User: The target is an XRE family transcriptional regulator from Conexibacter.

Target sequence: MPDATPFLRALGRALRERREELGLTQEAVSLRTGVPQRRIWELEAGIGNPTARTLLRLVSGLDMPCSELFTRAERIAALPGAATADGD

Starting antibody Fv, numbered sequentially along each chain: VH: EVQLVESGGGLVQPGGSLRLSCAASGYTFSAYSINWVRQAPGKGLEWVGDIDAGEGITNYNQNFKDRFTISRDKSKNTAYLQMNSLRAEDTAVYYCARTHPPSPDEEPVDYWGQGTLVTVSS VL: DIQMTQSPSSLSASVGDRVTITCRASESLRKGEYNFLNWFQQKPGKAPKLLIYSASNLQSGVPSRFSGSGSGTDFTLTISSLQPEDFATYYCHQDLKYPYAFGQGTKVEIK

The predicted pose of the binder on its target:
């Protein structure tokens, strides 16, 4: 039974970073995509579990393919210390 | 400035119907949910239901599911509460609210209307 | 459905008193690092006002005498030194899981 939490955190970070690259607020992404702002927030916080339909809407509004989202998420999940909140 | 304004309350007989309106302004209406919350005289707050203003998906407190319907009109930035088969126990002040997002990344802000009184009396 | 129980239902206090109100949820309100528990203040004839979000975060503009604590199922609102404007009814509220719910409220009255 794989734990999805680390990947969902990485997916959320990938979504947030892309949105910030575009200079968009969560409200602006919601307007573009029809995804409620609260759902976008939950996904970025790593506590949402999106449907494929929701992901497709988001990546379309963020001007990237779904494959790029997953590529970014996998790269984030592989980073040393990416999951650590402790720091030194 | 974000504002929510309820209207449509009044006196109605048991078994009657009433539609409340919640006019929203000052924010992107389709991005957020509108909640309906009621308060009977001298009683606590009771969540009635909500609607996602963008897609129109609704959720209800089971106590109201068969008699109350929540809807919205995106072109008017307005949510509605249609109340049917009204009973004396439905007498209350009805509020609409856009409650804060639960996020450390955004400053949370809640917005409530002033409330509209519905009185169900024979 | 998540049941929300506040205690006490009412209390009488004097200006300057420390007031503690508790809220218990029938299921954990924690998801990830967040607790989906909020505290509202309501004065007669007015809409509720958000005081505390995510169990312990003070809303902008709310006096520092208000604080929230707890996690999971047990939560506390504390007013460290009660002021005349704090006589009101206080509600806990959960927004983790539909149907959302308020506690029954705690009325804080002048002794």
């Amino acid at each position: 039974m794989p734990d999805a939490t680390p990947f969902l955190r990485a997916l959320g970070r990938a979504l947030r970073e892309r949105r910030e690259e575009l200079g968009l607020t969560q409200e602006a992404v919601s307007l573009r995509t029809g995804v409620p702002q609260r759902r976008i927030w939950e996904l970025e916080a790593g506590i949402g579990n999106p449907t494929a339909r929701t992901l497709l809407r988001l990546v379309s509004g963020l001007d990237m393919p779904c494959s790029e989202l997953f590529t970014r998420a996998e790269r984030i999940a592989a980073l040393p210390g990416a999951a650590t909140a402790d720091g030194d | 400035e974000v504002q929510l304004v309820e209207s449509g309350g009044g006196l109605v007989q048991p078994g009657g119907s009433l539609r409340l309106s919640c006019a929203a302004s000052g924010y992107t209406f389709s991005a957020y949910s509108i909640n309906w919350v009621r308060q009977a005289p001298g009683k606590g707050l009771e969540w009635v239901g909500d609607i996602d203003a963008g897609e129109g998906i609704t959720n209800y407190n089971q106590n109201f599911k068969d008699r109350f319907t929540i809807s919205r009109d995106k072109s008017k930035n307005t949510a509605y509460l249609q109340m049917n088969s009204l009973r004396a126990e439905d007498t209350a002040v009805y509020y609409c609210a856009r409650t804060h997002p639960p996020s450390p990344d955004e400053e949370p802000v809640d917005y409530w209307g002033q409330g509209t009184l519905v009185t169900v009396s024979s | 459905d998540i049941q929300m129980t506040q205690s006490p239902s009412s209390l009488s206090a004097s200006v300057g008193d420390r007031v503690t109100i508790t809220c218990r949820a029938s299921e954990s309100l924690r998801k990830g690092e967040y607790n989906f528990l909020n505290w509202f203040q309501q004065k007669p004839g007015k809409a509720p006002k958000l005081l505390i979000y995510s169990a312990s975060n003070l809303q902008s503009g709310v006096p520092s005498r208000f604080s929230g604590s707890g996690s999971g199922t047990d939560f506390t609102l504390t007013i460290s030194s009660l002021q005349p404007e704090d006589f009101a009814t206080y509600y806990c509220h959960q927004d983790l899981k539909y149907p959302y719910a308020f506690g029954q409220g705690t009325k804080v009255e002048i002794k």

All structures and binding effects discussed here come from models and are not experimental findings.

What does heavy D105->Q do in CDR-H3?

Model: Predicted binding is essentially unchanged. The aspartate has no steady contact with the target, while the neutral, longer glutamine rests against target R16. That added contact brings no evident benefit, so the starting design remains the template.

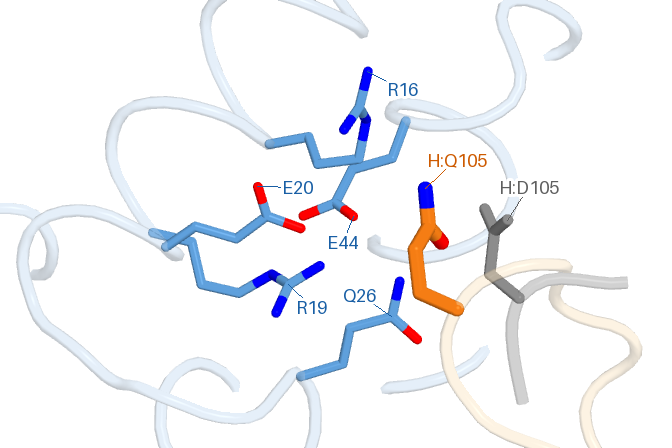
Heavy D105->Q near target R16, R19, E20, Q26 and E44, with the old side chain gray, the new one orange and target residues blue. The close-ups each come from a single predicted structure, whose polar contacts are dashed; a bond that most other predictions lack is treated as absent in the text.

User: And light Y100->E, in CDR-L3?

Model: That gives a large predicted loss. The tyrosine only grazes target R38, yet with glutamate the model finds no reliable binding arrangement. So faint a contact does not explain the effect; the ring may support the surrounding antibody loops.

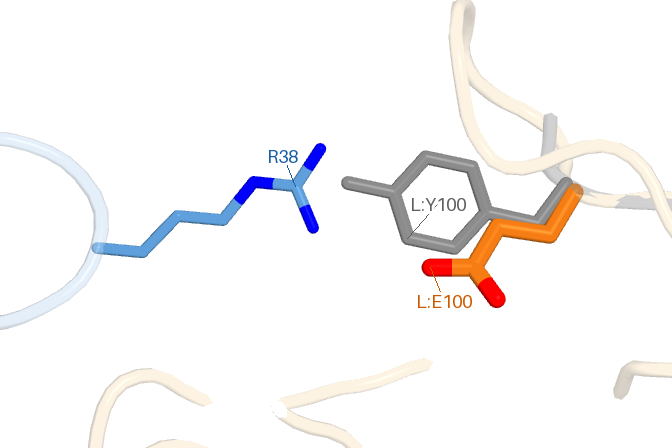
Light Y100->E beside target R38, with the variant laid onto the earlier design's pose.

User: What about heavy P102->R, in CDR-H3?

Model: A predicted gain, and this becomes the template. Proline lies against target W41. Arginine keeps that contact and adds a backbone hydrogen bond to target Q37, while light F36 gains contact with target R38. Replacing proline frees the backbone, and arginine's flat end suits an aromatic neighbor, which may outweigh having its positive charge near target R38.

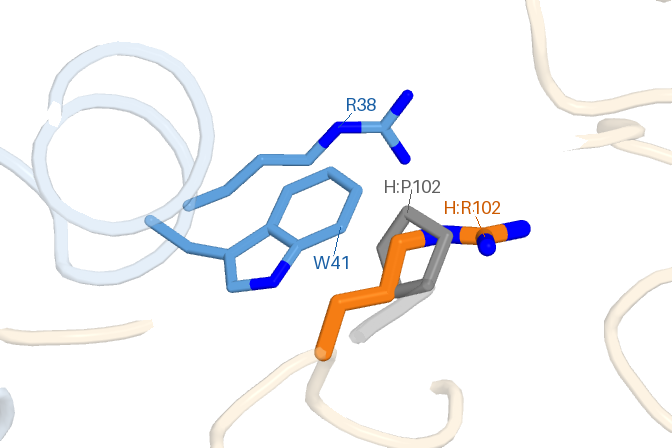
Heavy P102->R with target R38 and W41.

User: How does heavy S30->N fare in CDR-H1?

Model: The model predicts a large loss. Serine brushes target S30 and L31, and asparagine brushes only the former. Heavy E55 even gains a salt bridge to target R39, so the contacts do not account for the drop. Serine stays.

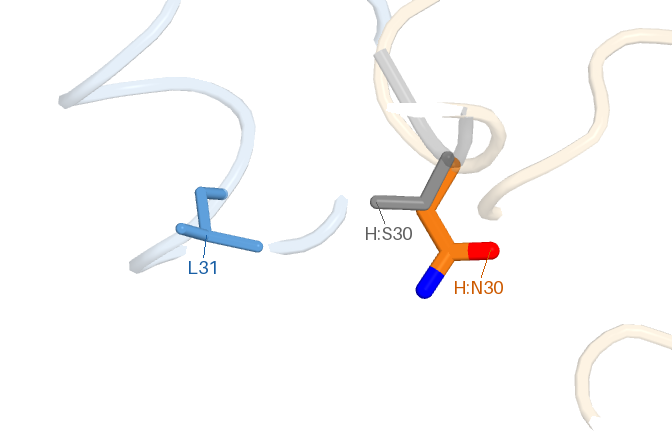
Heavy S30->N next to target L31.

User: Next is light Y34->N, in CDR-L1.

Model: The predicted loss is large. Tyrosine covers target W41, A45 and I47, a largely nonpolar patch. With asparagine, the complex cannot be placed with confidence, probably because a small polar side chain cannot replace the ring's broad surface.

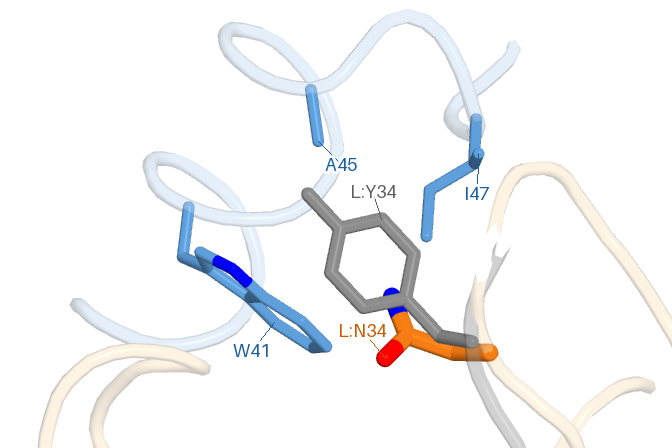
Light Y34->N with target W41, A45 and I47.

User: What happens with light D95->N, in CDR-L3?

Model: It brings a predicted loss. Aspartate holds target R38 through both a backbone hydrogen bond and a salt bridge. Asparagine, similar in shape but neutral, keeps only the hydrogen bond. Heavy R102 also loses its contact with target W41 and its closeness to target R38. The negative charge appears to matter, so the template keeps it.

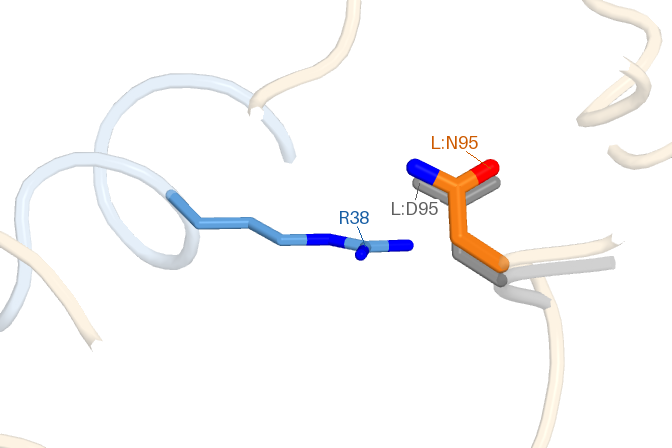
Light D95->N beside target R38.

User: And light F36->D, in CDR-L1?

Model: A large loss is predicted. Phenylalanine sits against target R38, W41 and I47, whereas the aspartate variant has no dependable modelled arrangement. Although an arginine is nearby, this position seems to need nonpolar bulk, and burying a charge beside tryptophan and isoleucine is likely costly.

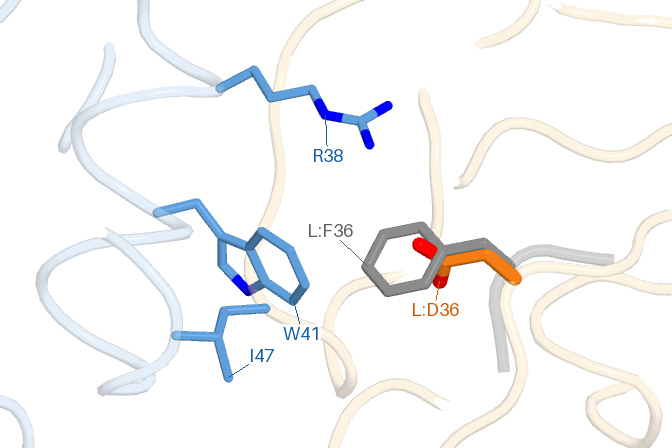
Light F36->D near target R38, W41 and I47, with the variant laid onto the earlier design's pose.

User: What about heavy T28->N/S103->H, in CDR-H1 and CDR-H3?

Model: Together they produce a large predicted loss. In the template, heavy T28 hydrogen-bonds to target E27 through backbone and side chain and lies against target E27 and L31. Heavy S103 hydrogen-bonds to target Q26. The variant's placement is uncertain, and neither mutation can be blamed individually.

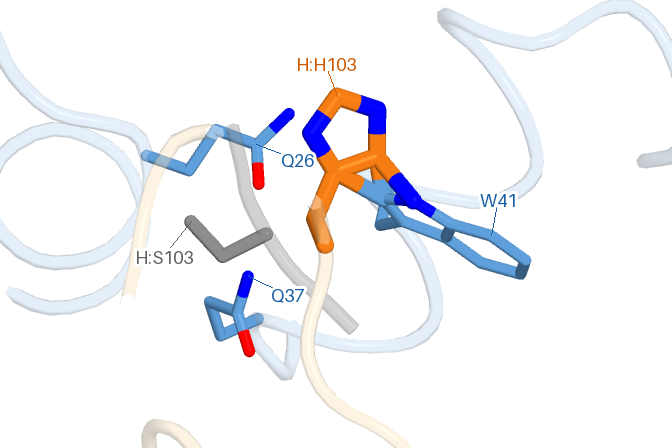
Heavy S103->H with target Q26, Q37 and W41.

User: And heavy T28->G on its own?

Model: This is a predicted gain, and the new template. Glycine gives up threonine's side-chain hydrogen bond and its packing against target E27 and L31, keeping just the backbone hydrogen bond to target E27. Having fewer contacts does not explain the improvement, though glycine's flexibility may let the loop settle more comfortably.

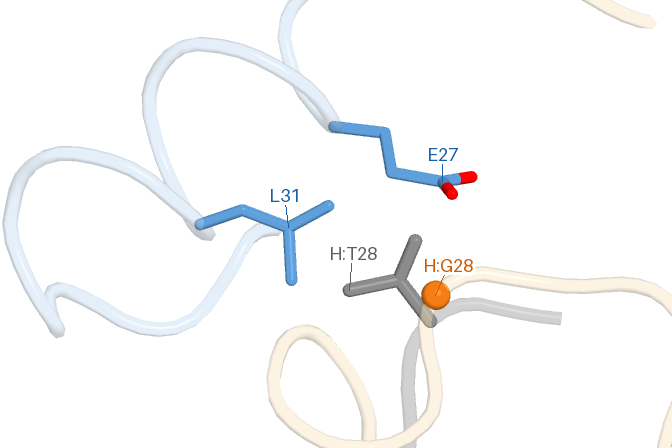
Heavy T28->G beside target E27 and L31.

User: How about heavy P101->N with light Y100->D, in the two CDR3 loops?

Model: The pair leads to a large predicted loss. Heavy P101 only skims target Q37, as light Y100 does target R38, yet the variant yields no convincing complex. Either residue might help shape the loops, but this round cannot separate their effects.

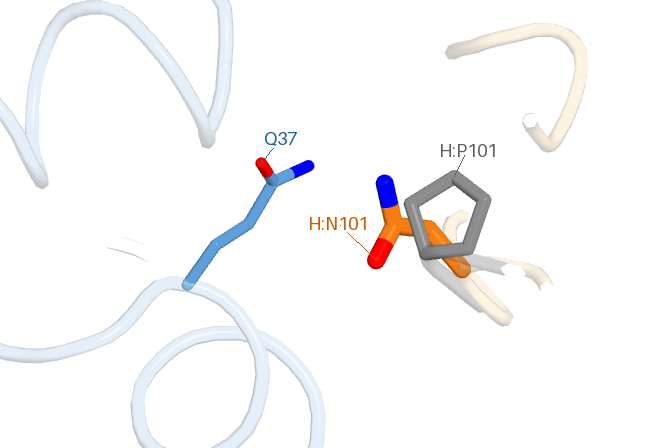
Heavy P101->N near target Q37.

User: What does heavy T99->M with light Y98->H do in those same loops?

Model: It gives a predicted gain, and both mutations enter the template. Neither position makes steady contact with the target before or after. The benefit may be indirect, through packing within the antibody, and cannot be assigned to either mutation alone.

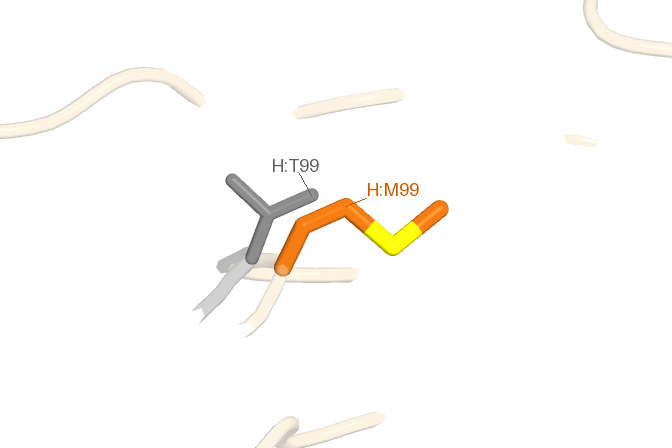
Heavy T99->M, with no target residue close enough to be drawn.

User: What if the next round makes heavy R102->K?

Model: The result is a predicted loss, so arginine stays. Lysine forms a backbone hydrogen bond to target W41, but gives up the packing on that residue and the bond to target Q37. Heavy P104 and D105 also lose contacts around target T25 and Q26, and heavy D105 ends up near the like-charged target E20. Positive charge alone seems insufficient; arginine's shape may help position the loop.

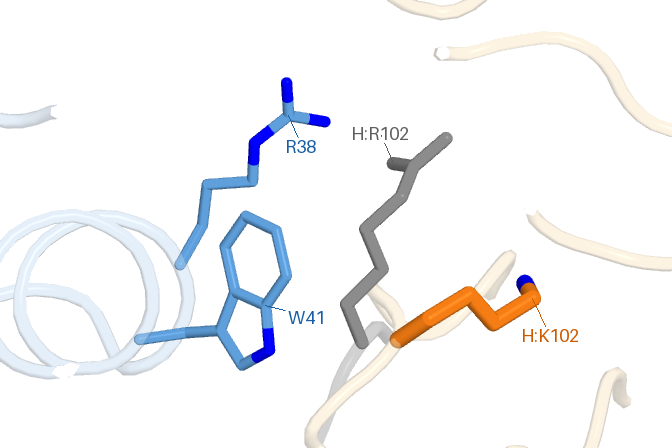
Heavy R102->K with target R38 and W41.

User: And heavy S103->N, next door?

Model: There is no appreciable predicted change. In this template, serine makes only glancing contact with target Q26, Q37 and W41. Asparagine rests more firmly on target Q37, and light E33 is no longer near the like-charged target D88. Neither shift pays off, so the template stands.

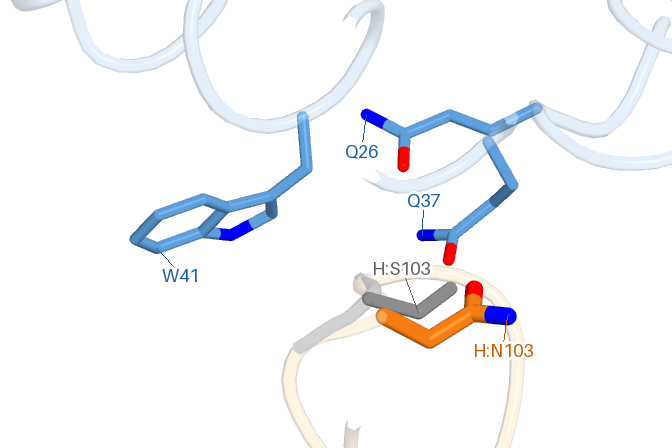
Heavy S103->N among target Q26, Q37 and W41.

User: What about heavy D52->E, in CDR-H2?

Model: Predicted binding holds level. Both side chains lie against target P36, and the longer glutamate adds a salt bridge to target R39. Light E33 again loses its proximity to target D88. Heavy E55 already pairs with target R39, so another acid may add little. Aspartate is retained.

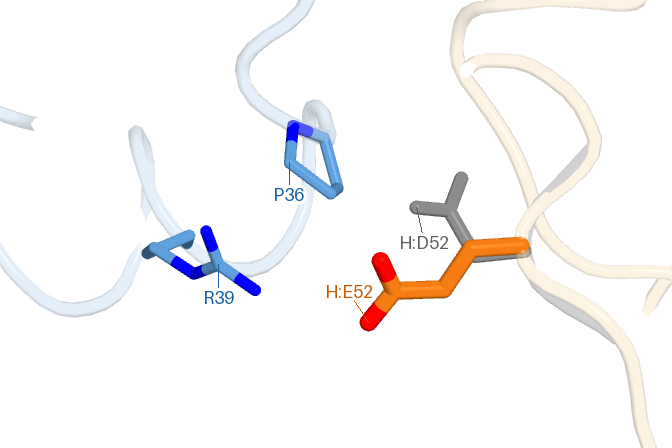
Heavy D52->E with target P36 and R39.

User: And light Y100->D by itself?

Model: It causes a large predicted loss. Tyrosine's faint contact with target R38 disappears, aspartate makes no steady replacement, and heavy R102 loses its backbone hydrogen bond to target Q37. Both acids tried here fare poorly, which suggests that the ring supports the neighboring loops or that negative charge is unwelcome at this spot.

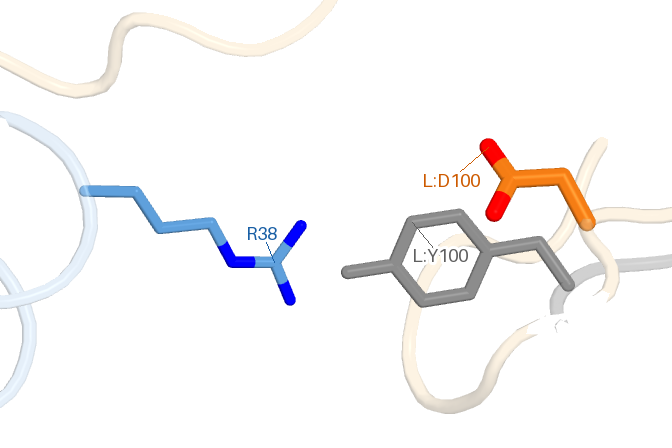
Light Y100->D near target R38.

User: Which design comes out best overall?

Model: The template carrying heavy T28->G/T99->M/P102->R and light Y98->H. It shows a large predicted gain over the start, with a confidently modelled interface.

Its sequence: VH: EVQLVESGGGLVQPGGSLRLSCAASGYGFSAYSINWVRQAPGKGLEWVGDIDAGEGITNYNQNFKDRFTISRDKSKNTAYLQMNSLRAEDTAVYYCARMHPRSPDEEPVDYWGQGTLVTVSS VL: DIQMTQSPSSLSASVGDRVTITCRASESLRKGEYNFLNWFQQKPGKAPKLLIYSASNLQSGVPSRFSGSGSGTDFTLTISSLQPEDFATYYCHQDLKHPYAFGQGTKVEIK

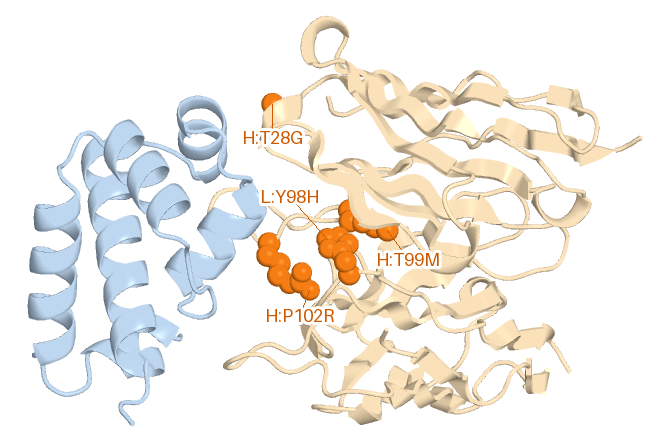
The final complex, with the target pale blue, the antibody pale orange and side chains that differ from the start as orange spheres.

User: What does this target want from a binder?

Model: The predictions favor aromatic side chains at light Y34 and F36, covering the patch around target W41 and I47, and a negative charge at light D95 for target R38. At heavy 102 they prefer arginine to proline or lysine, lying against target W41 with a backbone bond to target Q37. At heavy 28, glycine and its backbone bond to target E27 suffice. Heavy M99 and light H98 are favored as a pair.

The modelled interface also uses heavy A31 and Y32 around target E27 and Q37, heavy E55 against target R39 and R57, heavy D105 against target R19, and light K31 on target I47.

The predictions argue against shrinking the CDR-L1 aromatics to polar residues, neutralizing light D95, placing an acid at light 100, or putting asparagine at heavy 30. An added contact or salt bridge does not by itself improve predicted binding, and residues that hardly meet the target can still matter greatly.